# Reading a minibinder interface on a Roseimicrobium TIGR03067 protein

Target, a TIGR03067 domain-containing protein from Roseimicrobium: MLRVLTFMVVATFLGMSQMSFAAPPSGDLTLMEGTWKVKYGEKGNKPLTTDQLRAMSIRITGPLFAILINGKVETAGLLRLDSSKEPKQLRMESPDGQKAALGIYKFETSELRFCWDNSPGKRPATFSGVNEKGSLIYLRLVKATP

Starting design, a 75-residue minibinder: DDPLEPFFGKFGLTPEQALKKLLRMVKSKDPKKRLIAGNMAAVGITVANLDPNVDPKMLKVLEEVKRKYQEYLAQ

Predicted starting complex, target first:
């Protein structure tokens, strides 16, 4: 009983907001570095419109991400990856450690595909921005030219 | 529009309140508070660097918080 509680406290302490910008990016984070435009996406059970696709970009800098709408940061936080899972897993954390969104990703040729749930809950199993709650976001990303 | 206002507003803080709090937290004896301060500063700097309307005084404070956290890690 006490060992389970101690393990949970240690795991919570290490798992919550423990993403650190001090470590150099490795693995797939290195491949994600830079600015990405949205080629196609789904949000709120609908495809993104042409205007929404043009307006959105994602900047990834090490373990940090920012989602921009019309050049203004809409949200920003820490990006945590687990490439040992299938589909490969992502986690977007608020920097205060209070909120996290669970998702999946994959690289396909020159595209990066993200899919995450914007509400607390289960990690998506497939690359789709459609679910009962309307809480999924699915993006097909292409690297912006410098 | 200062991009740090909506960023810190998501945490219930004005930029001035946030900067004071982060300076305090990065000096805390609690390593979890220091980590949160470092993460908030690093993300705030990312936000600030993506928007030309940032208040440079606030960016300087965020950089100081990040620097203090990095000094702690070097110990």
């Amino acid at each position: 009983m006490l060992r389970v509680l101690t393990f949970m406290v240690v795991a919570t302490f290490l798992g919550m907001s423990q993403m650190s910008f001090a470590a150099p990016p490795s693995g797939d984070l290195t491949l994600m570095e830079g600015t990405w435009k949205v080629k196609y996406g789904e949000k709120g059970n609908k495809p993104l419109t042409t205007d929404q696709l043009r307006a959105m970009s994602i900047r990834i800098t090490g373990p940090l991400f920012a989602i921009l709408i019309n050049g203004k940061v809409e949200t920003a936080g820490l990006l945590r990856l687990d490439s040992s899972k299938e589909p490969k897993q992502l986690r977007m954390e608020s920097p205060d450690g209070q909120k996290a969104a669970l998702g999946i990703y994959k690289f396909e040729t020159s595209e990066l595909r993200f899919c995450w749930d914007n509400s607390p809950g289960k990690r998506p199993a497939t690359f789709s921005g459609v679910n009962e709650k309307g809480s999924l976001i699915y993006l097909r990303l292409v690297k912006a030219t410098p | 529009d200062d991009p740090l206002e909506p960023f810190f507003g998501k945490f219930g803080l004005t930029p001035e309140q946030a900067l004071k709090k982060l300076l305090r937290m990065v000096k805390s004896k609690d390593p979890k508070k220091r980590l949160i301060a470092g993460n908030m500063a690093a993300v705030g700097i990312t936000v600030a660097n993506l928007d030309p309307n940032v208040d440079p005084k606030m960016l300087k404070v965020l950089e100081e918080v990040k620097r203090k956290y990095q000094e702690y890690l070097a110990q």

The site lay mainly on target strands carrying R59, L64, A66, L68 and V73 through L78, together with the loop residues P95 and D96. The binder laid helix 3 across this surface, while helix 1 met E74 and the loop, and helix 4 touched the target's N-terminal segment. All structures and binding outcomes here came from computation, and none was measured.

Each mutant was built on and compared with the baseline, the best design up to that point.

## Helix 3 and its flanking helices

The first mutant was V43I+Y69E. Binder V43 had sat against target A76, G77 and P95, and Y69, in helix 4, against target F21. The pair was predicted to impair binding severely, and no reliable pose emerged. Isoleucine may have crowded a snug site, or glutamate may have been a poor partner for a phenyl ring, but the two effects could not be separated.

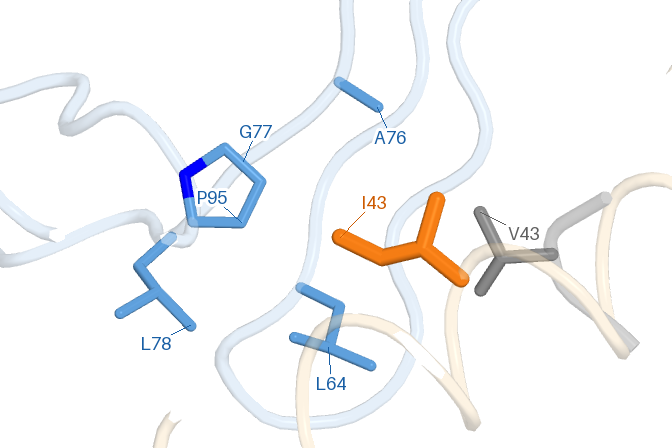
V43I near target A76, G77 and P95, with the old side chain in gray, the new one in orange and target residues in blue. Each close-up shows one of several predicted models, with close polar atoms joined by dashes; a bond that most other predictions lack is treated as absent in the text.

N49E added a negative charge to helix 3, at a position with no consistent target contact. It underperformed in silico, and the starting design remained the baseline. The glutamate found no steady partner either, yet the binder shifted on the target. The contacts did not explain the loss.

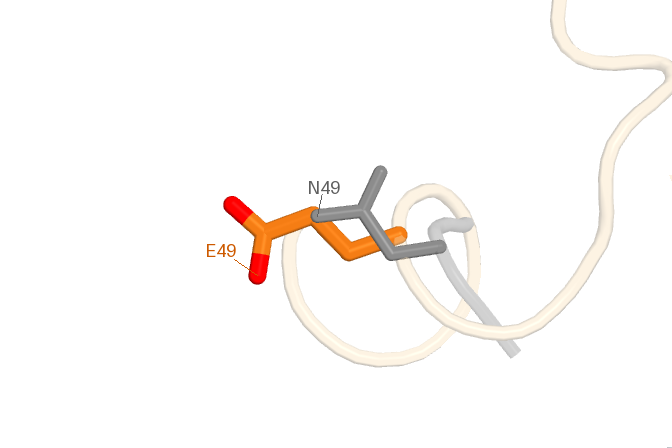
N49E, with no target residue close enough to be drawn.

F11V+L73M altered both flanking helices. Binder F11 had packed against target P95 and D96, whereas L73 had only grazed target A22. This mutant was expected to be a much weaker binder, and it could not be placed with confidence. Aromatic rings stack well on proline, so losing the ring was a plausible cause, although L73M may have contributed.

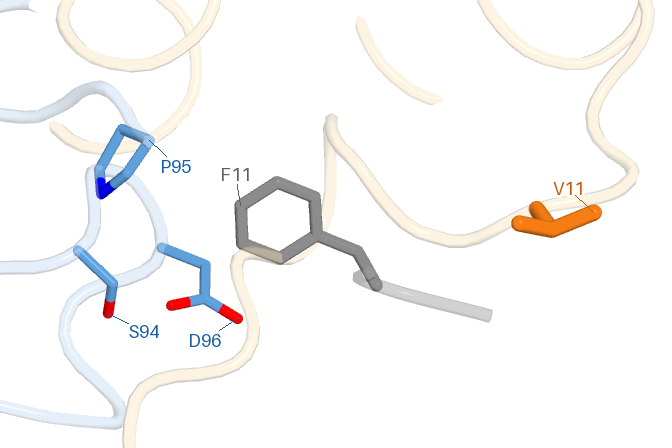
F11V laid onto the earlier design's pose, beside target S94, P95 and D96.

In L35F+A42S, both mutations fell in helix 3, where L35 had brushed target Q18 and A42 had rested on target L64. The combination was computed to be strongly unfavorable, leaving the binding mode uncertain. A serine hydroxyl against leucine could have lacked a hydrogen-bond partner, and the bulkier phenylalanine could have needed more room. Neither was tested alone.

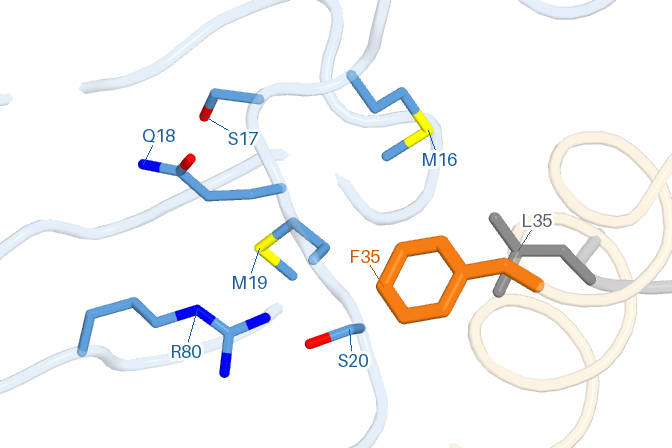
L35F near target M16 through S20 and R80.

## Where helix 3 crossed the strands

L50V shortened a side chain that had reached target R59, L68 and V73 from the end of helix 3. Predicted binding fell sharply, with no dependable pose. Valine has less reach than leucine and, because it branches close to the backbone, suits a helix less well. Either property could have loosened this end of the interface.

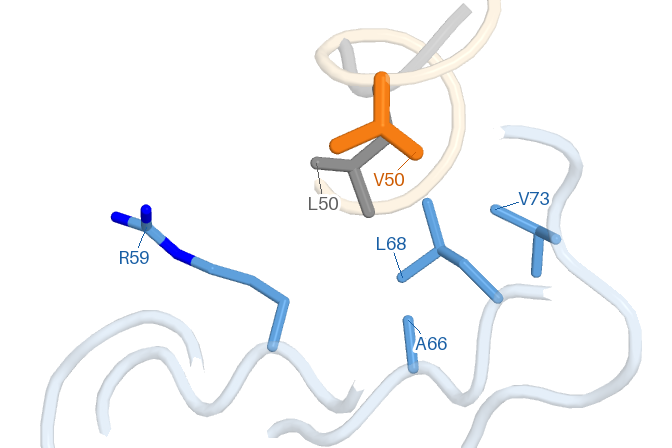
L50V laid onto the earlier design's pose, near target R59, A66, L68 and V73.

One turn away, V47M lengthened the binder residue that had packed on target V73. The mutant underperformed badly in silico and gave no trustworthy complex. Since methionine is also hydrophobic, the result suggested that shape mattered here, with compact valine fitting where a long, flexible chain did not.

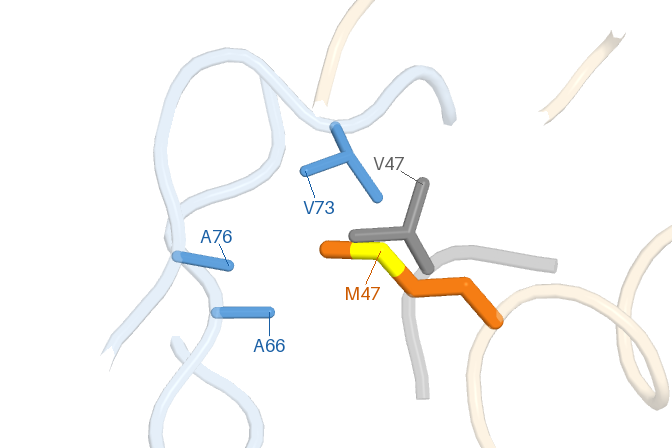
V47M beside target A66, V73 and A76.

D1S+T46L combined mutations at the binder's N-terminus and in helix 3. D1 had made no lasting target contact, and T46 had only skimmed target L64 and A66. Together they were predicted to improve binding, and this mutant became the baseline.

S1 stayed clear of the target, while L46 settled against L64, F65 and A66. Elsewhere, binder L35 gained contact with target S20 and N39 formed a hydrogen bond to the F21 backbone, although the salt bridge from binder D51 to target K72 disappeared. Leucine probably covered the nonpolar strand surface better than the small, polar threonine had, but its effect was not isolated from that of D1S.

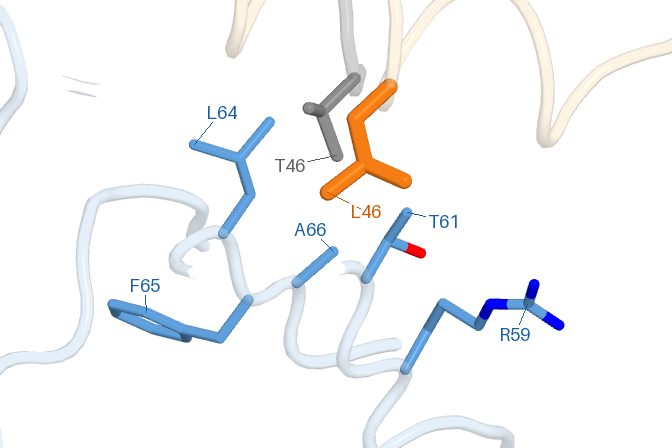
T46L near target R59, T61, L64, F65 and A66.

N49E+L50V brought two earlier mutations together on the new baseline, in which N49 still lacked a steady partner and L50 still lay against target R59, L68 and V73. The pair was computed to be unfavorable and was not kept.

E49 formed a salt bridge with R59, but V50 retained only L68. Binder K10 gained a salt bridge with target D96, while F11 lost its contact there. Exposed salt bridges compete with water and often contribute little, so these may not have made up for the lost packing.

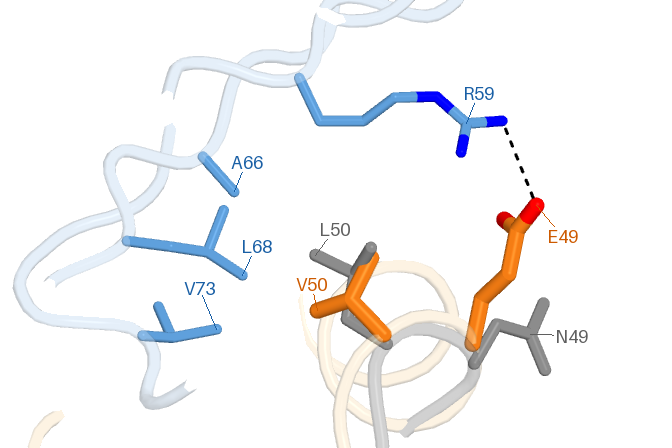
L50V and N49E near target R59, A66, L68 and V73.

L46V+V47P replaced neighboring binder residues, L46 having covered target L64, F65 and A66, and V47 having met target V73. The result was expected to be a far weaker binder, and no convincing pose was found. Proline lacks the backbone NH needed for helical hydrogen bonding and may have distorted helix 3. Valine at 46 may also have been too short to span the patch.

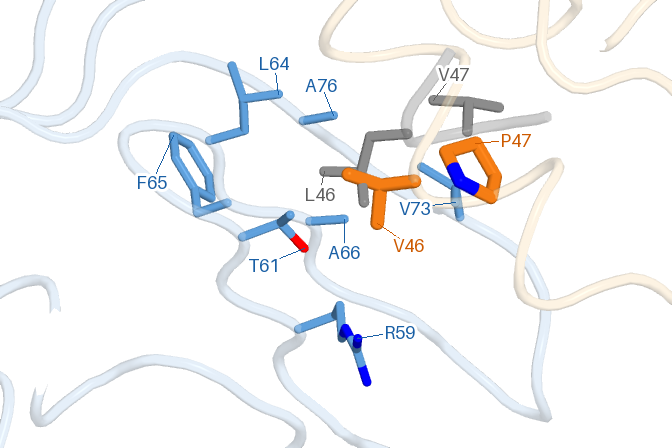
L46V and V47P facing target L64, F65, A66, V73 and A76.

## The P95 loop and the target's N-terminal segment

N39A+Y69W changed two binder residues that had both touched target F21. N39 had hydrogen-bonded to the backbone of M19 and F21 and packed on L78 and P95, while Y69 had leaned on F21. The mutations were predicted to impair binding greatly, and the complex became uncertain. Alanine cannot make those side-chain hydrogen bonds, and tryptophan needs more space than tyrosine, so either could have been responsible.

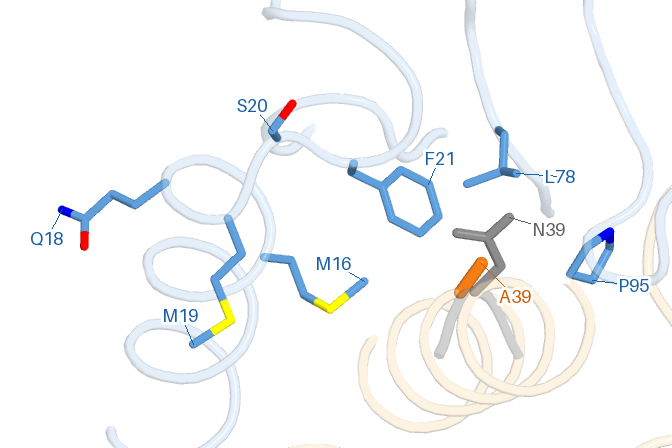
N39A near target M19, S20, F21, L78 and P95.

F7I removed the helix 1 ring that had packed on target P95. Predicted binding was essentially unchanged, and the baseline kept F7. I7 made only light contact with A76 and P95, and F11 lost its contact with D96. Meanwhile, binder S1 gained a hydrogen bond to target K72 and P6 packed on target E74. These gains may have offset the losses.

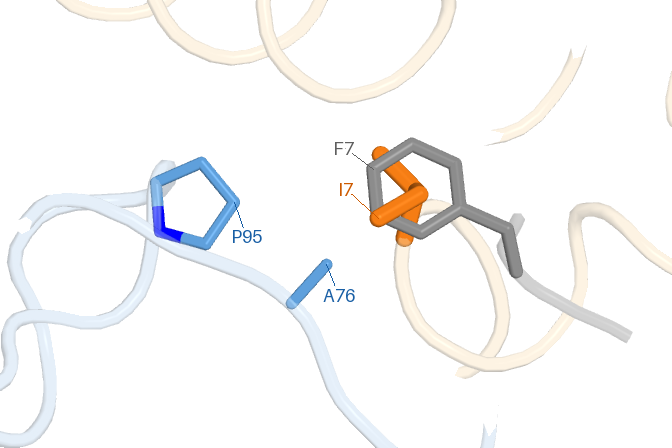
F7I beside target A76 and P95.

K66Q removed a positive charge from helix 4, where the lysine had lain against target F21. It outperformed the baseline in silico and was carried forward alongside D1S+T46L.

The pose shifted, and Q66 only brushed target T12. Binder L35 left S20, and N39 lost its hydrogen bonds to the M19 and F21 backbone, which showed that those bonds were dispensable in this model. A neutral side chain may have sat more easily near the largely hydrophobic N-terminal segment, but the contacts of Q66 did not themselves explain the gain.

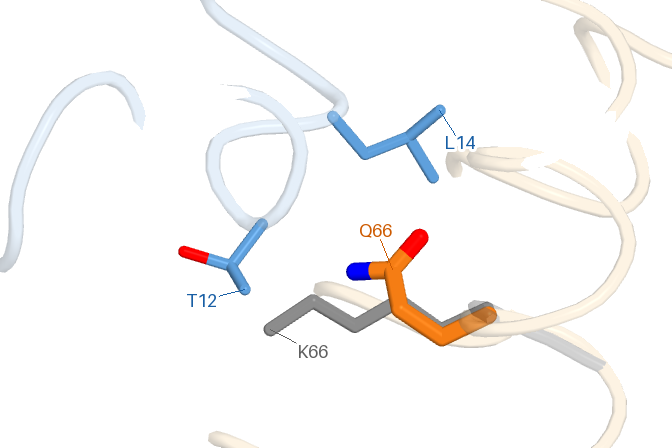
K66Q near target T12 and L14, with the old binder laid onto the new pose.

## Along helix 3 and its neighbors

N49E was then made on the baseline containing Q66, where N49 still had no regular target contact. It was again computed to be unfavorable. E49 found no steady partner, the pose moved, and binder L46 lost contact with target F65. Every mutant containing E49 had now underperformed in silico, with or without a salt bridge to R59, which suggested an indirect cost that the contacts left unclear.

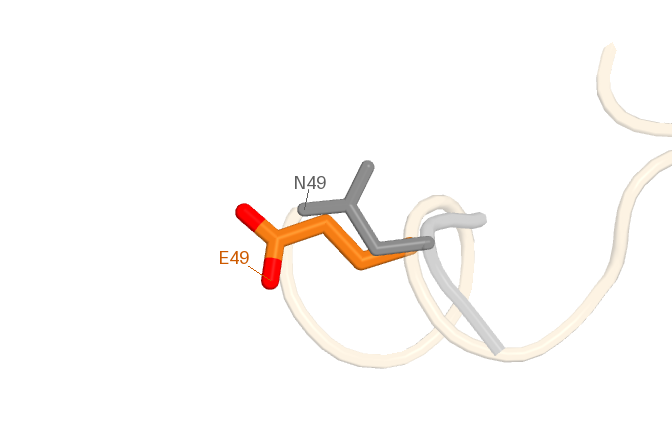
N49E on the design containing Q66, with no target residue near enough to be shown.

F7W+I36F enlarged two binder residues at the target loop, where F7 had met P95 and I36 had met D96. This mutant was expected to be a much weaker binder. W7 packed on A76 and P95, and F36 on P95 and D96, but the binder shifted, pulling M40 off D96 and L46 off A66. The larger rings may have gained local contact at the expense of the overall seating of helix 3.

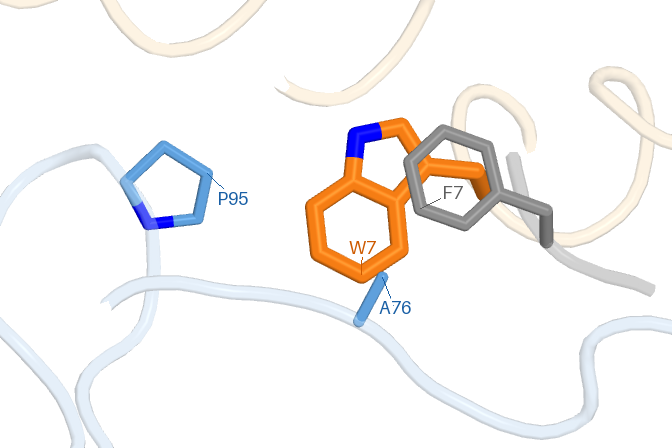
F7W beside target A76 and P95.

V47N+A74G made the binder's contact with target V73 polar and removed the methyl group of A74, a helix 4 residue with no steady target contact. The pair underperformed heavily in silico, without a credible pose. Asparagine is a poor match for a valine surface, and glycine can weaken a helix. Neither was isolated, but the result was consistent with position 47 preferring a compact, nonpolar residue that a helix can accommodate.

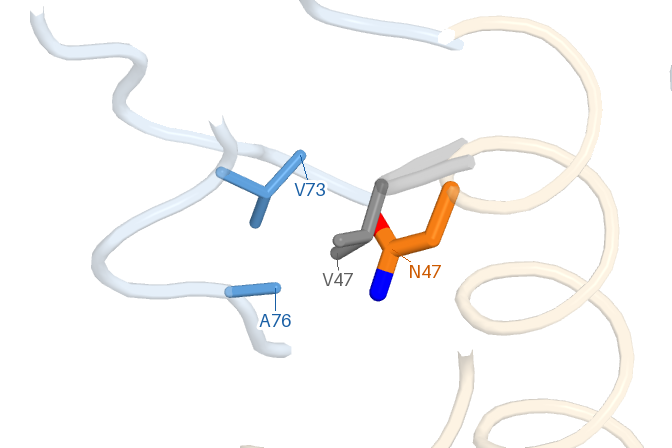
V47N beside target V73 and A76.

N39M+L73F replaced binder N39, which had packed on target L78 and P95, and L73, which had made glancing contact with target L14. A large loss of binding was predicted, and the model settled on no clear placement. As with N39A, the small amide may have offered a fit or polarity that its replacement lacked. Both mutations at 39, however, had come with a helix 4 mutation, so this remained an inference.

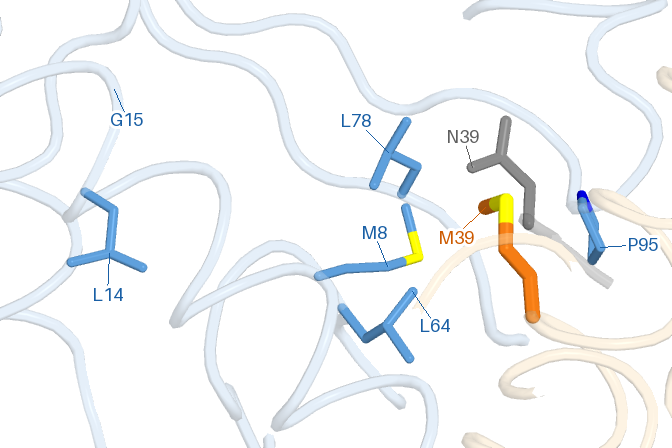
N39M near target M8, L14, L64, L78 and P95.

## What the target wants from a binder

The best design overall carried D1S+T46L+K66Q: SDPLEPFFGKFGLTPEQALKKLLRMVKSKDPKKRLIAGNMAAVGILVANLDPNVDPKMLKVLEEVQRKYQEYLAQ

It was expected to be a far stronger binder than the starting design, and its interface was modelled with confidence.

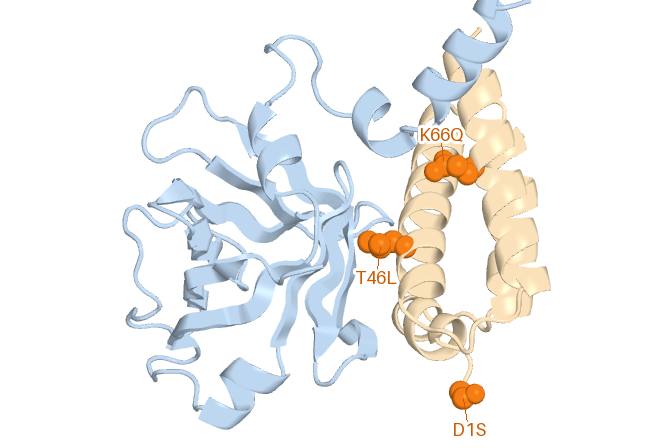
The whole final complex, with the target in pale blue, the binder in pale orange and the side chains that differ from the start as orange spheres.

The predictions favored a closely fitted, nonpolar face on helix 3. Small A42 met target L64, V43 met A76, G77 and P95, and the longer L46 covered L64, F65 and A66. Compact V47 fitted against V73, and L50 reached R59 and V73. The evidence was most direct at 47 and 50, where single mutations were computed to be strongly unfavorable.

Around the target's P95 and D96, the favored arrangement used aromatic F11, aliphatic I36, flexible M40 and the small amide of N39, while position 7 accepted phenylalanine or isoleucine. Binder K10 hydrogen-bonded to the E74 backbone. In helix 4, neutral glutamine was favored over lysine at 66, and Q70 packed on target A11 and T12 and hydrogen-bonded to the A11 backbone.

The predictions argued against lengthening V47, shortening L50 or placing glutamate at 49. With less certainty, because the mutations came in pairs, they also disfavored polar residues at 42 and 47, proline within helix 3, losing the F11 ring, replacing N39, and adding bulk at 7 and 36 together.